# Reading a minibinder's interface with a cupin protein

The target is a cupin domain-containing protein from Phyllobacteriaceae.

Target sequence: MTATEQFIVEDGPYALWSPARIEDMQANIWSGKVGTVLVSETETFRVWHISIAPGERLPFHRHVLDYFWTVLSNGRARSHYEGGAVRETTYCAGDTRHFSFAPGEHMVHDLENVGDETLVFVTVEMKAGKNAPLAL

Starting binder: MEEESEEELSEKKRRKVAQKILKILEKQFDNEKDFDFDDEEDEERYDKLFEKLPKIVAKNLQAYFGSDDDDDDKQQ

Predicted starting complex, target first:
Amino acid sequence: MTATEQFIVEDGPYALWSPARIEDMQANIWSGKVGTVLVSETETFRVWHISIAPGERLPFHRHVLDYFWTVLSNGRARSHYEGGAVRETTYCAGDTRHFSFAPGEHMVHDLENVGDETLVFVTVEMKAGKNAPLAL
Amino acid sequence: MEEESEEELSEKKRRKVAQKILKILEKQFDNEKDFDFDDEEDEERYDKLFEKLPKIVAKNLQAYFGSDDDDDDKQQ
């Protein structure tokens, strides 16, 4: 089993983005739906489940909360970022990554399954951090 | 007993996983629900907890799903 790895496909600008992808980013620039299903929420945490079949994608969404994911499947995904960057990640089941945000900081991206296995994550957002949650 | 659809079974599984994760998270944040980020000690405590949570959760999820080497708990 190899470790989860990411590489840069494109640094930007949006030159190779389809009009549909740009439209999706613009339509979802304020979306706090960082997963497929919100499975639980307390005053301190939001817990999301993510399931993306081959060829499908999680639409653009905005991260403002500290969060981490645990990937439960192997797989390969391509993410498109606000600003035009594109990165591909090869996921190894059981791996985890975490992300922190300074006050007022955000990140907007999508997640497209470019492999042949369904991608499955559990994502936890920290509501007790430095930024207020987005409305859902 | 009513027959459950695959969607209902999948939802029950997702809720069970979420409940497990929430219990792990609450155990790690025991008695520390609020952090005052103007207090340097609170900020440091939050940062240390947040940085360690991902591996704790990942290992517990592997044990929950990936401990099939032991006899699986038969649900009734």

Every structure and outcome here comes from computation, and no affinity has been measured.

## Helix 1 and the following loop

Problem: What do R14Q and F29M, both in helix 1, do to the starting design?

Solution: Predicted binding is essentially unchanged, so the start remains the incumbent. Q14 leaves the target's V39 but hydrogen-bonds to its H49. M29, still hydrophobic, keeps the target's F45 and trades M126 for T44. Gains may offset losses, which include the binder's E43 salt bridge to target K130.

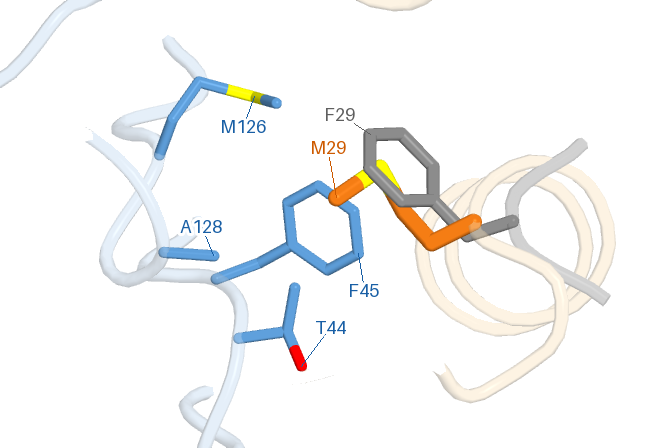
F29M beside target T44, F45, M126 and A128, with the old side chain gray, the new one orange and target residues blue. In every panel, a dashed line is a polar contact in that particular model; the description keeps to bonds found in a majority of the models.

Problem: What if F29Y and the loop mutation F35Y each add a hydroxyl?

Solution: The design ranks far worse and is dropped. F29 lay against the target's F45 and M126, and F35 against its A128. These nonpolar surfaces may accommodate hydroxyls poorly, but the variant cannot be placed reliably enough to tell.

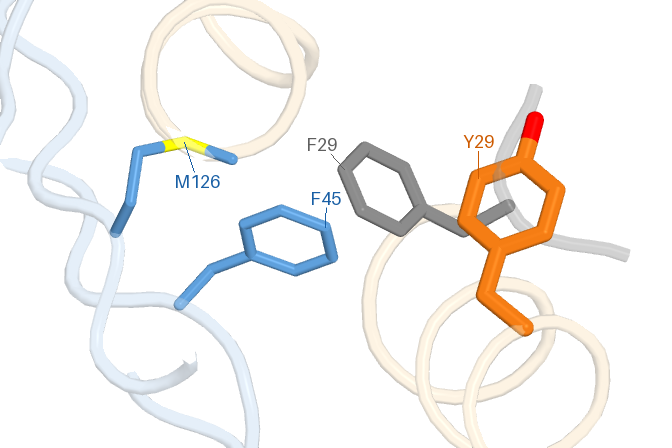
F29Y, overlaid on the earlier design's pose, with target F45 and M126.

Problem: How does F37Y in the loop fare with L53M in helix 2?

Solution: Predicted binding is reduced, and the incumbent stays. Y37 hydrogen-bonds to the target's A128 backbone but lets go of K130. M53 keeps the target's F68 and loses M126. The new bond apparently does not repay the lost packing.

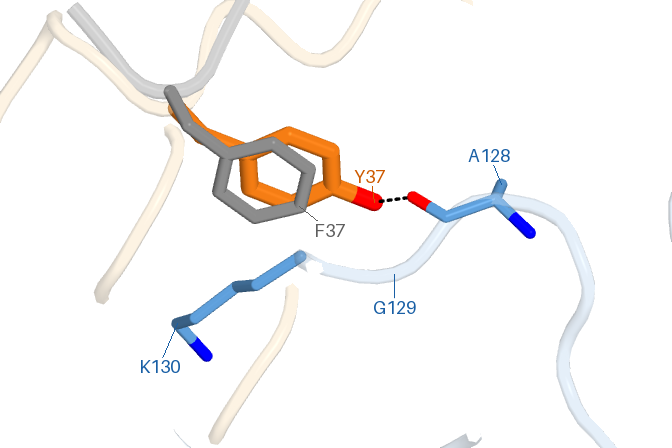
F37Y near target A128, G129 and K130.

## Where the helices meet the target's strands

Problem: What follows from I21F in helix 1 and Q62N in helix 2?

Solution: This pair ranks worse and is set aside. I21 rested on the target's V47 and V122. The larger ring leaves V47 and adds T70 and V124, while the binder's L61 loses T70, which suggests crowding. N62 gives up a faint touch on target A93 and G94.

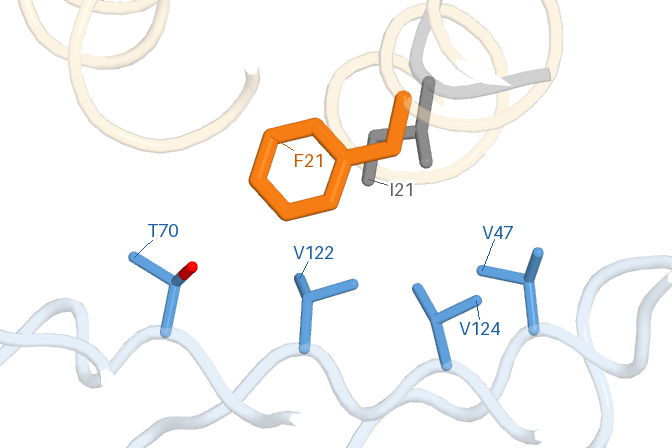
I21F among target V47, T70, V122 and V124.

Problem: Is there room in helix 2 for A58V and L61F?

Solution: Predicted binding falls, so neither is kept. V58 extends from the target's T96 to T70, which F61 abandons while retaining L72 and V122. The binder's I21 loses target V122, and the E43 salt bridge breaks. The added bulk may displace neighbouring side chains.

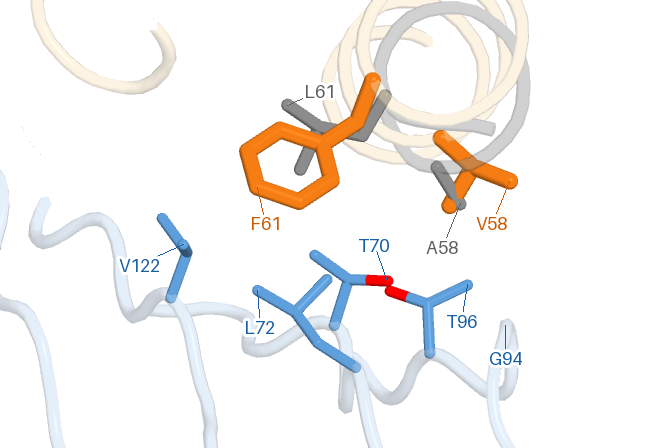
L61F and A58V with target T70, L72, G94, T96 and V122.

Problem: What comes of L25V in helix 1, with K74S in the tail?

Solution: Predicted binding is improved, and this becomes the incumbent. V25 meets the target's F45 and V124, as leucine did, but the binder shifts. Its R14 and V17 reach target L72 and its I21 reaches T70, while R14 leaves target H49 and A18 leaves V39. The shorter side chain may let the helix settle differently. Position 74 has no lasting contact either way, so L25V is the likelier cause, though it is not tested alone.

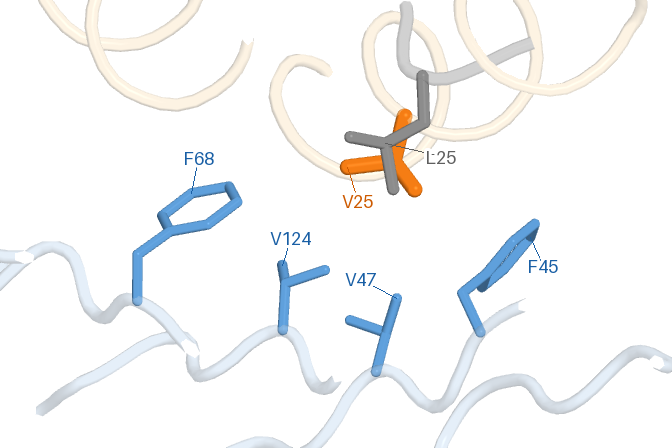
L25V with target F45, V47, F68 and V124.

## The connecting loop and its flanks

Problem: How does the loop respond to E32G and F37V?

Solution: The variant ranks far below the incumbent and is discarded. F37 covered the target's A128, G129 and K130, whereas valine only grazes A128 and G129. Position 32 skims target T44 before and after. The binder moves, perhaps because it has lost an anchoring ring and gained a flexible glycine.

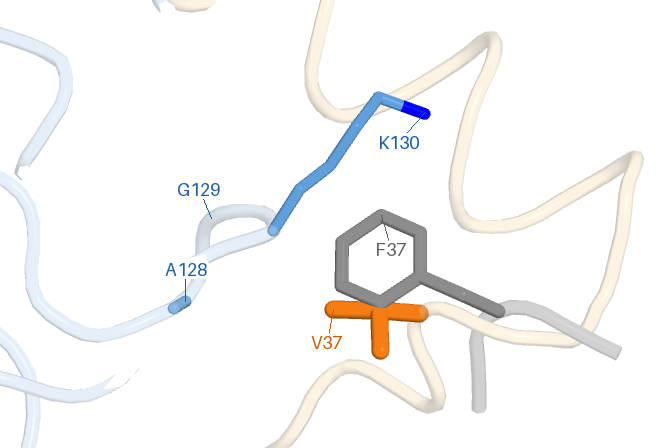
F37V beside target A128, G129 and K130.

Problem: What happens when F29Q, in helix 1, accompanies F35Y?

Solution: Predicted binding is reduced, leaving the incumbent in place. Q29 hydrogen-bonds to the target's T44 and keeps F45 but loses M126. Y35 still lies on target A128, and the binder shifts. Methionine also lost M126 without an overall penalty, so glutamine's polarity or the tyrosine may matter more.

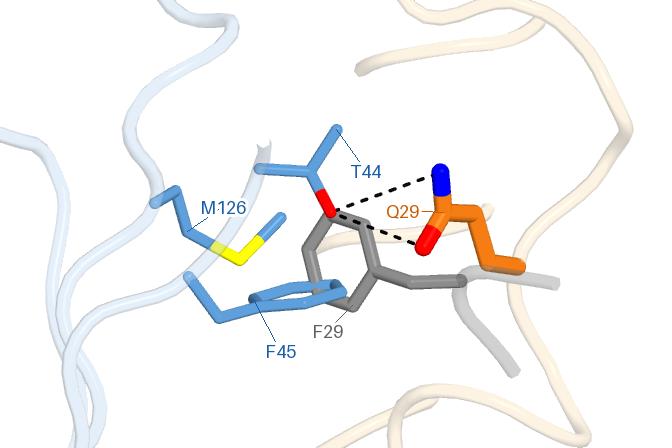
F29Q with target T44, F45 and M126.

Problem: What is the effect of Y46M and P54I in helix 2?

Solution: The ranking drops sharply, and both are rejected. Y46 hydrogen-bonded to the target's D66 and lay across M126, A128 and G129, while P54 nestled against target F68 and H98. Methionine lacks the hydroxyl and isoleucine changes the local shape, but with no dependable pose, neither can be singled out.

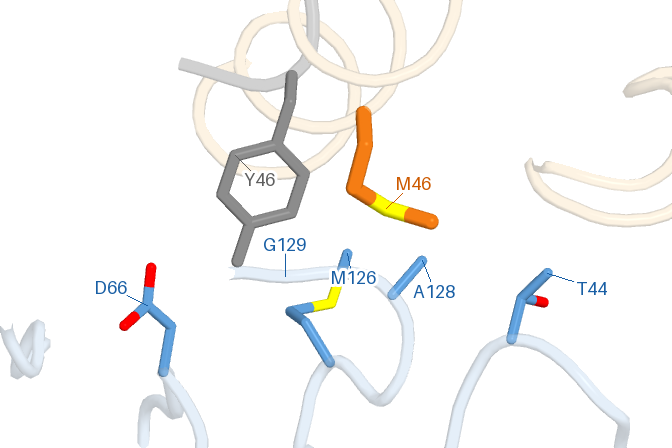
Y46M with target T44, D66, M126, A128 and G129.

Problem: Where do F37A in the loop and E43M in helix 2 lead?

Solution: They rank worse, and the incumbent stands. A37 makes no stable contact with the target's 128–130 loop, and uncharged M43 cannot form the salt bridge to its K130. The binder shifts, plausibly because both mutations loosen its hold on that loop.

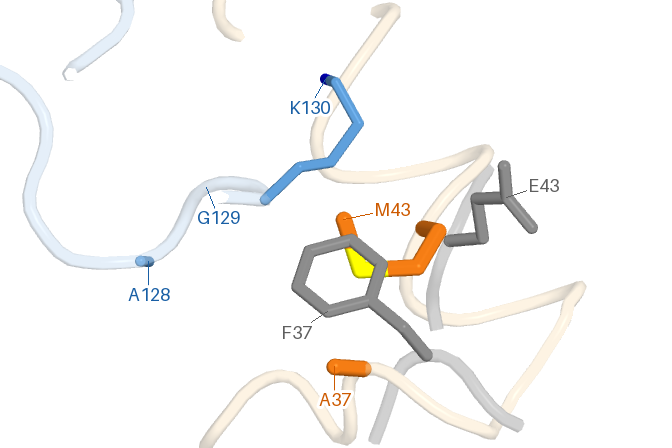
F37A and E43M near target A128, G129 and K130.

## Side chains along the binding face

Problem: How does L53M do alongside F65Y, also in helix 2?

Solution: Predicted binding is greatly reduced, and the pair is dropped. Position 53 still touches the target's F68. Y65 keeps target L72 but loses A93 and G94. The binder moves, with R14 returning from target L72 to H49 and I21 leaving T70, so part of the incumbent's arrangement is undone.

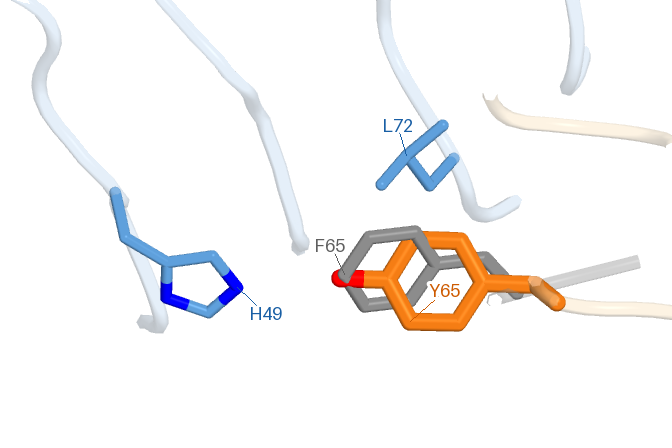
F65Y, with the old binder overlaid on the new pose, near target H49 and L72.

Problem: What about F29K at the end of helix 1 and F35I in the loop?

Solution: This design ranks far worse and is not kept. No trustworthy pose emerges. A charge replaces the ring on the target's T44, F45 and M126, and isoleucine replaces the ring on its A128. Poorer cover of this largely nonpolar patch is a plausible explanation.

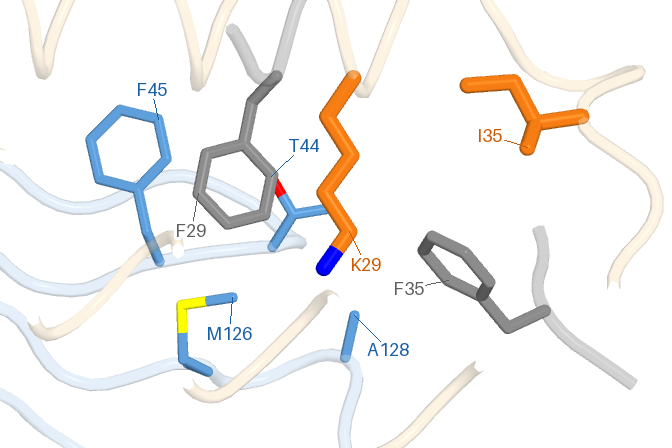
F29K and F35I, overlaid on the earlier design's pose, with target T44, F45, M126 and A128.

Problem: What if helix 2 carries L53M and A58V together?

Solution: A large fall in predicted binding leaves the incumbent untouched. M53 retains the target's F68, and V58 meets T96 more fully than alanine did. Yet the binder shifts much as it did with L53M and F65Y. That recurrence casts suspicion on methionine, although its own contacts do not explain the loss.

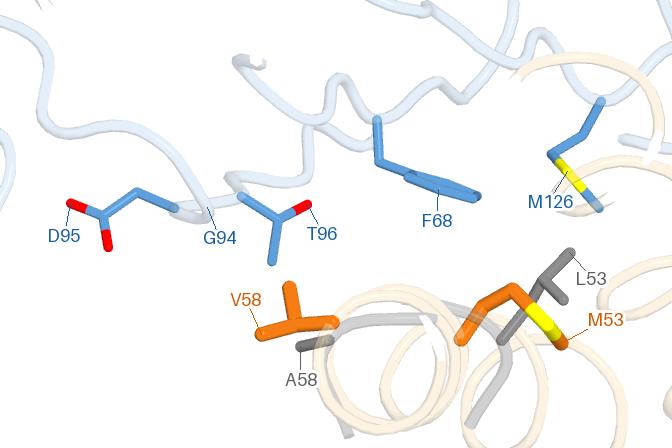
L53M and A58V with target F68, G94, D95, T96 and M126.

Problem: How do E26D in helix 1 and L49E in helix 2 compare with the incumbent?

Solution: They rank worse and are set aside. E26 only brushed the target's S40 and F45, and D26 brushes F45 alone. E49 loses leucine's contact with target M126, a greasy partner ill suited to a carboxylate. The binder also shifts, pulling R14 and V17 off target L72.

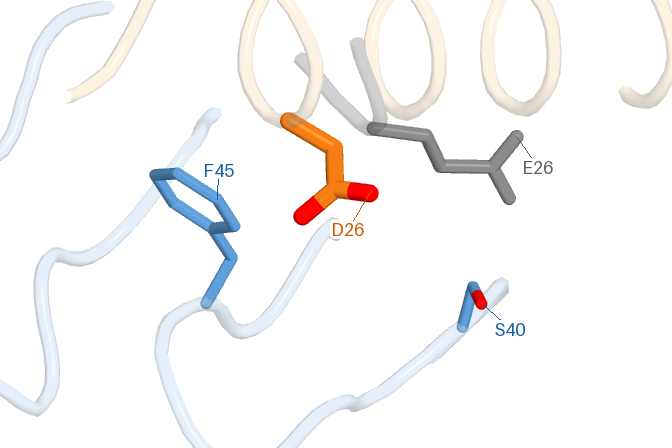
E26D beside target S40 and F45.

Problem: What do F50R and F65V do in helix 2?

Solution: Predicted binding drops steeply, so neither is carried forward. R50 keeps the target's D66, S100 and M126 but loses Y67, H98 and F99, and forms no salt bridge with D66. V65 retains only target A93. The binder shifts, and the broad aromatic surfaces probably suited these sites better.

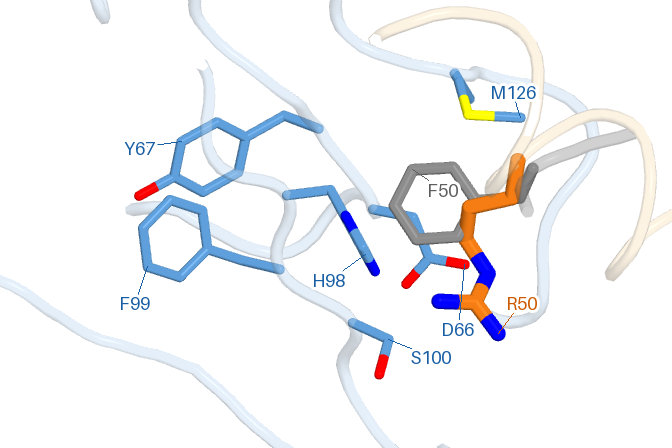
F50R with target D66, Y67, H98, F99, S100 and M126.

Problem: How does helix 1 take V17Y and I21L?

Solution: The design ranks much worse and is discarded. V17 sat on the target's L72, and I21 on its T70 and V122. In the shifted pose, neither replacement keeps a steady contact. Compact, β-branched side chains may fit this stretch best.

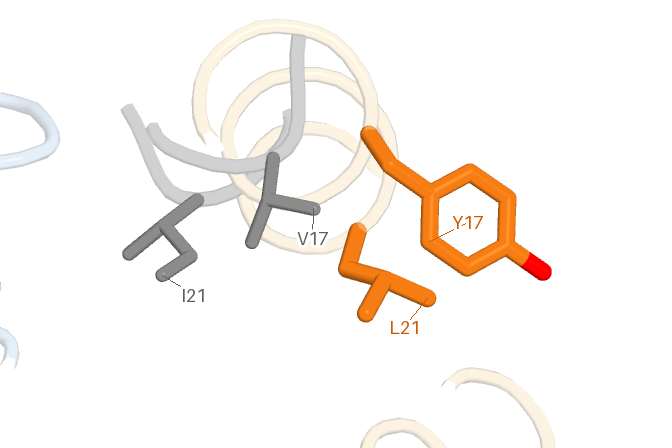
I21L and V17Y, with the old binder overlaid on the new pose and no target residue close enough to draw.

Problem: What results from R14Y and L22S in helix 1?

Solution: Predicted binding is improved, and the design becomes the incumbent. Y14 keeps the target's L72 and V120, nonpolar partners that may prefer a ring to a charge. S22 hydrogen-bonds to target S40 while still touching V47. The binder's E11 gains hydrogen bonds to target H49 and S51, although I21 loses target T70. Either mutation, or both, could account for the gain.

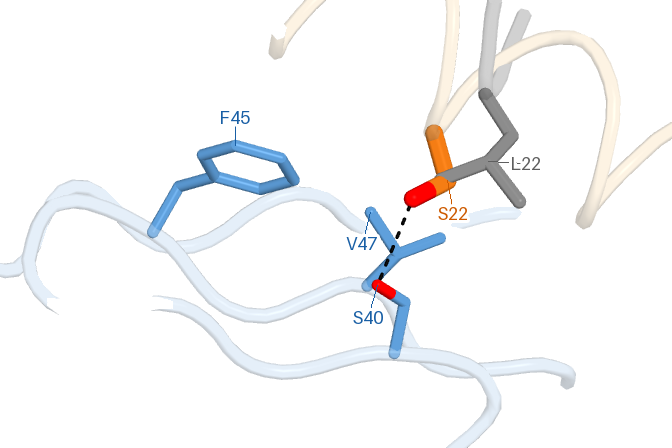
L22S with target S40, F45 and V47.

## What this target wants from a binder

The best design carries R14Y, L22S, L25V and K74S. It ranks far above the start, and its interface is predicted with confidence.

Final binder: MEEESEEELSEKKYRKVAQKISKIVEKQFDNEKDFDFDDEEDEERYDKLFEKLPKIVAKNLQAYFGSDDDDDDSQQ

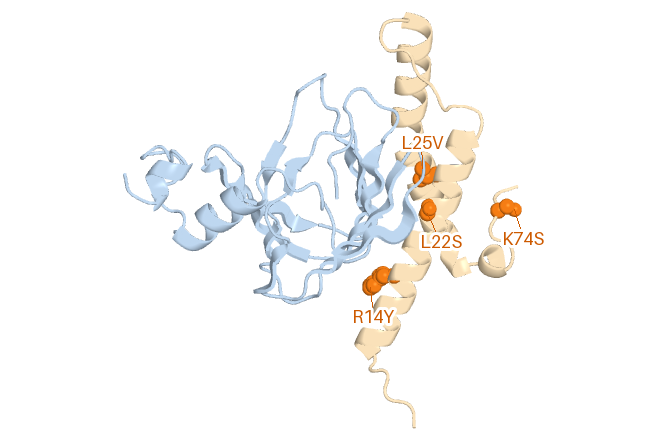
The whole final complex, with the target pale blue, the binder pale orange and side chains that differ from the start as orange spheres.

Along helix 1, the predictions favor compact hydrophobic residues at 17, 21 and 25, facing the target's L72, V122, F45 and V124. They accommodate an aromatic at 14, with E11 and S22 supplying hydrogen bonds to the target's H49, S51 and S40.

Around the target's M126 and its 128–130 loop, they favor a hydrophobic residue at 29, phenylalanines at 35 and 37, and leucine at 49. E43 pairs with target K130, and Y46 hydrogen-bonds to target D66. Further along helix 2, F50 covers the target's Y67, H98 and F99, while L53, P54 and V57 gather on its F68 and L61 rests on its T70.

The predictions discourage extra bulk at 17, 21, 58 and 61, small residues at 37, methionine at 53, charges at 29, 49 and 50, and replacing F65 with tyrosine or valine. Because mutations come in pairs, each preference is an inference. The recurring lesson is that a new contact seldom pays when established packing is lost with it.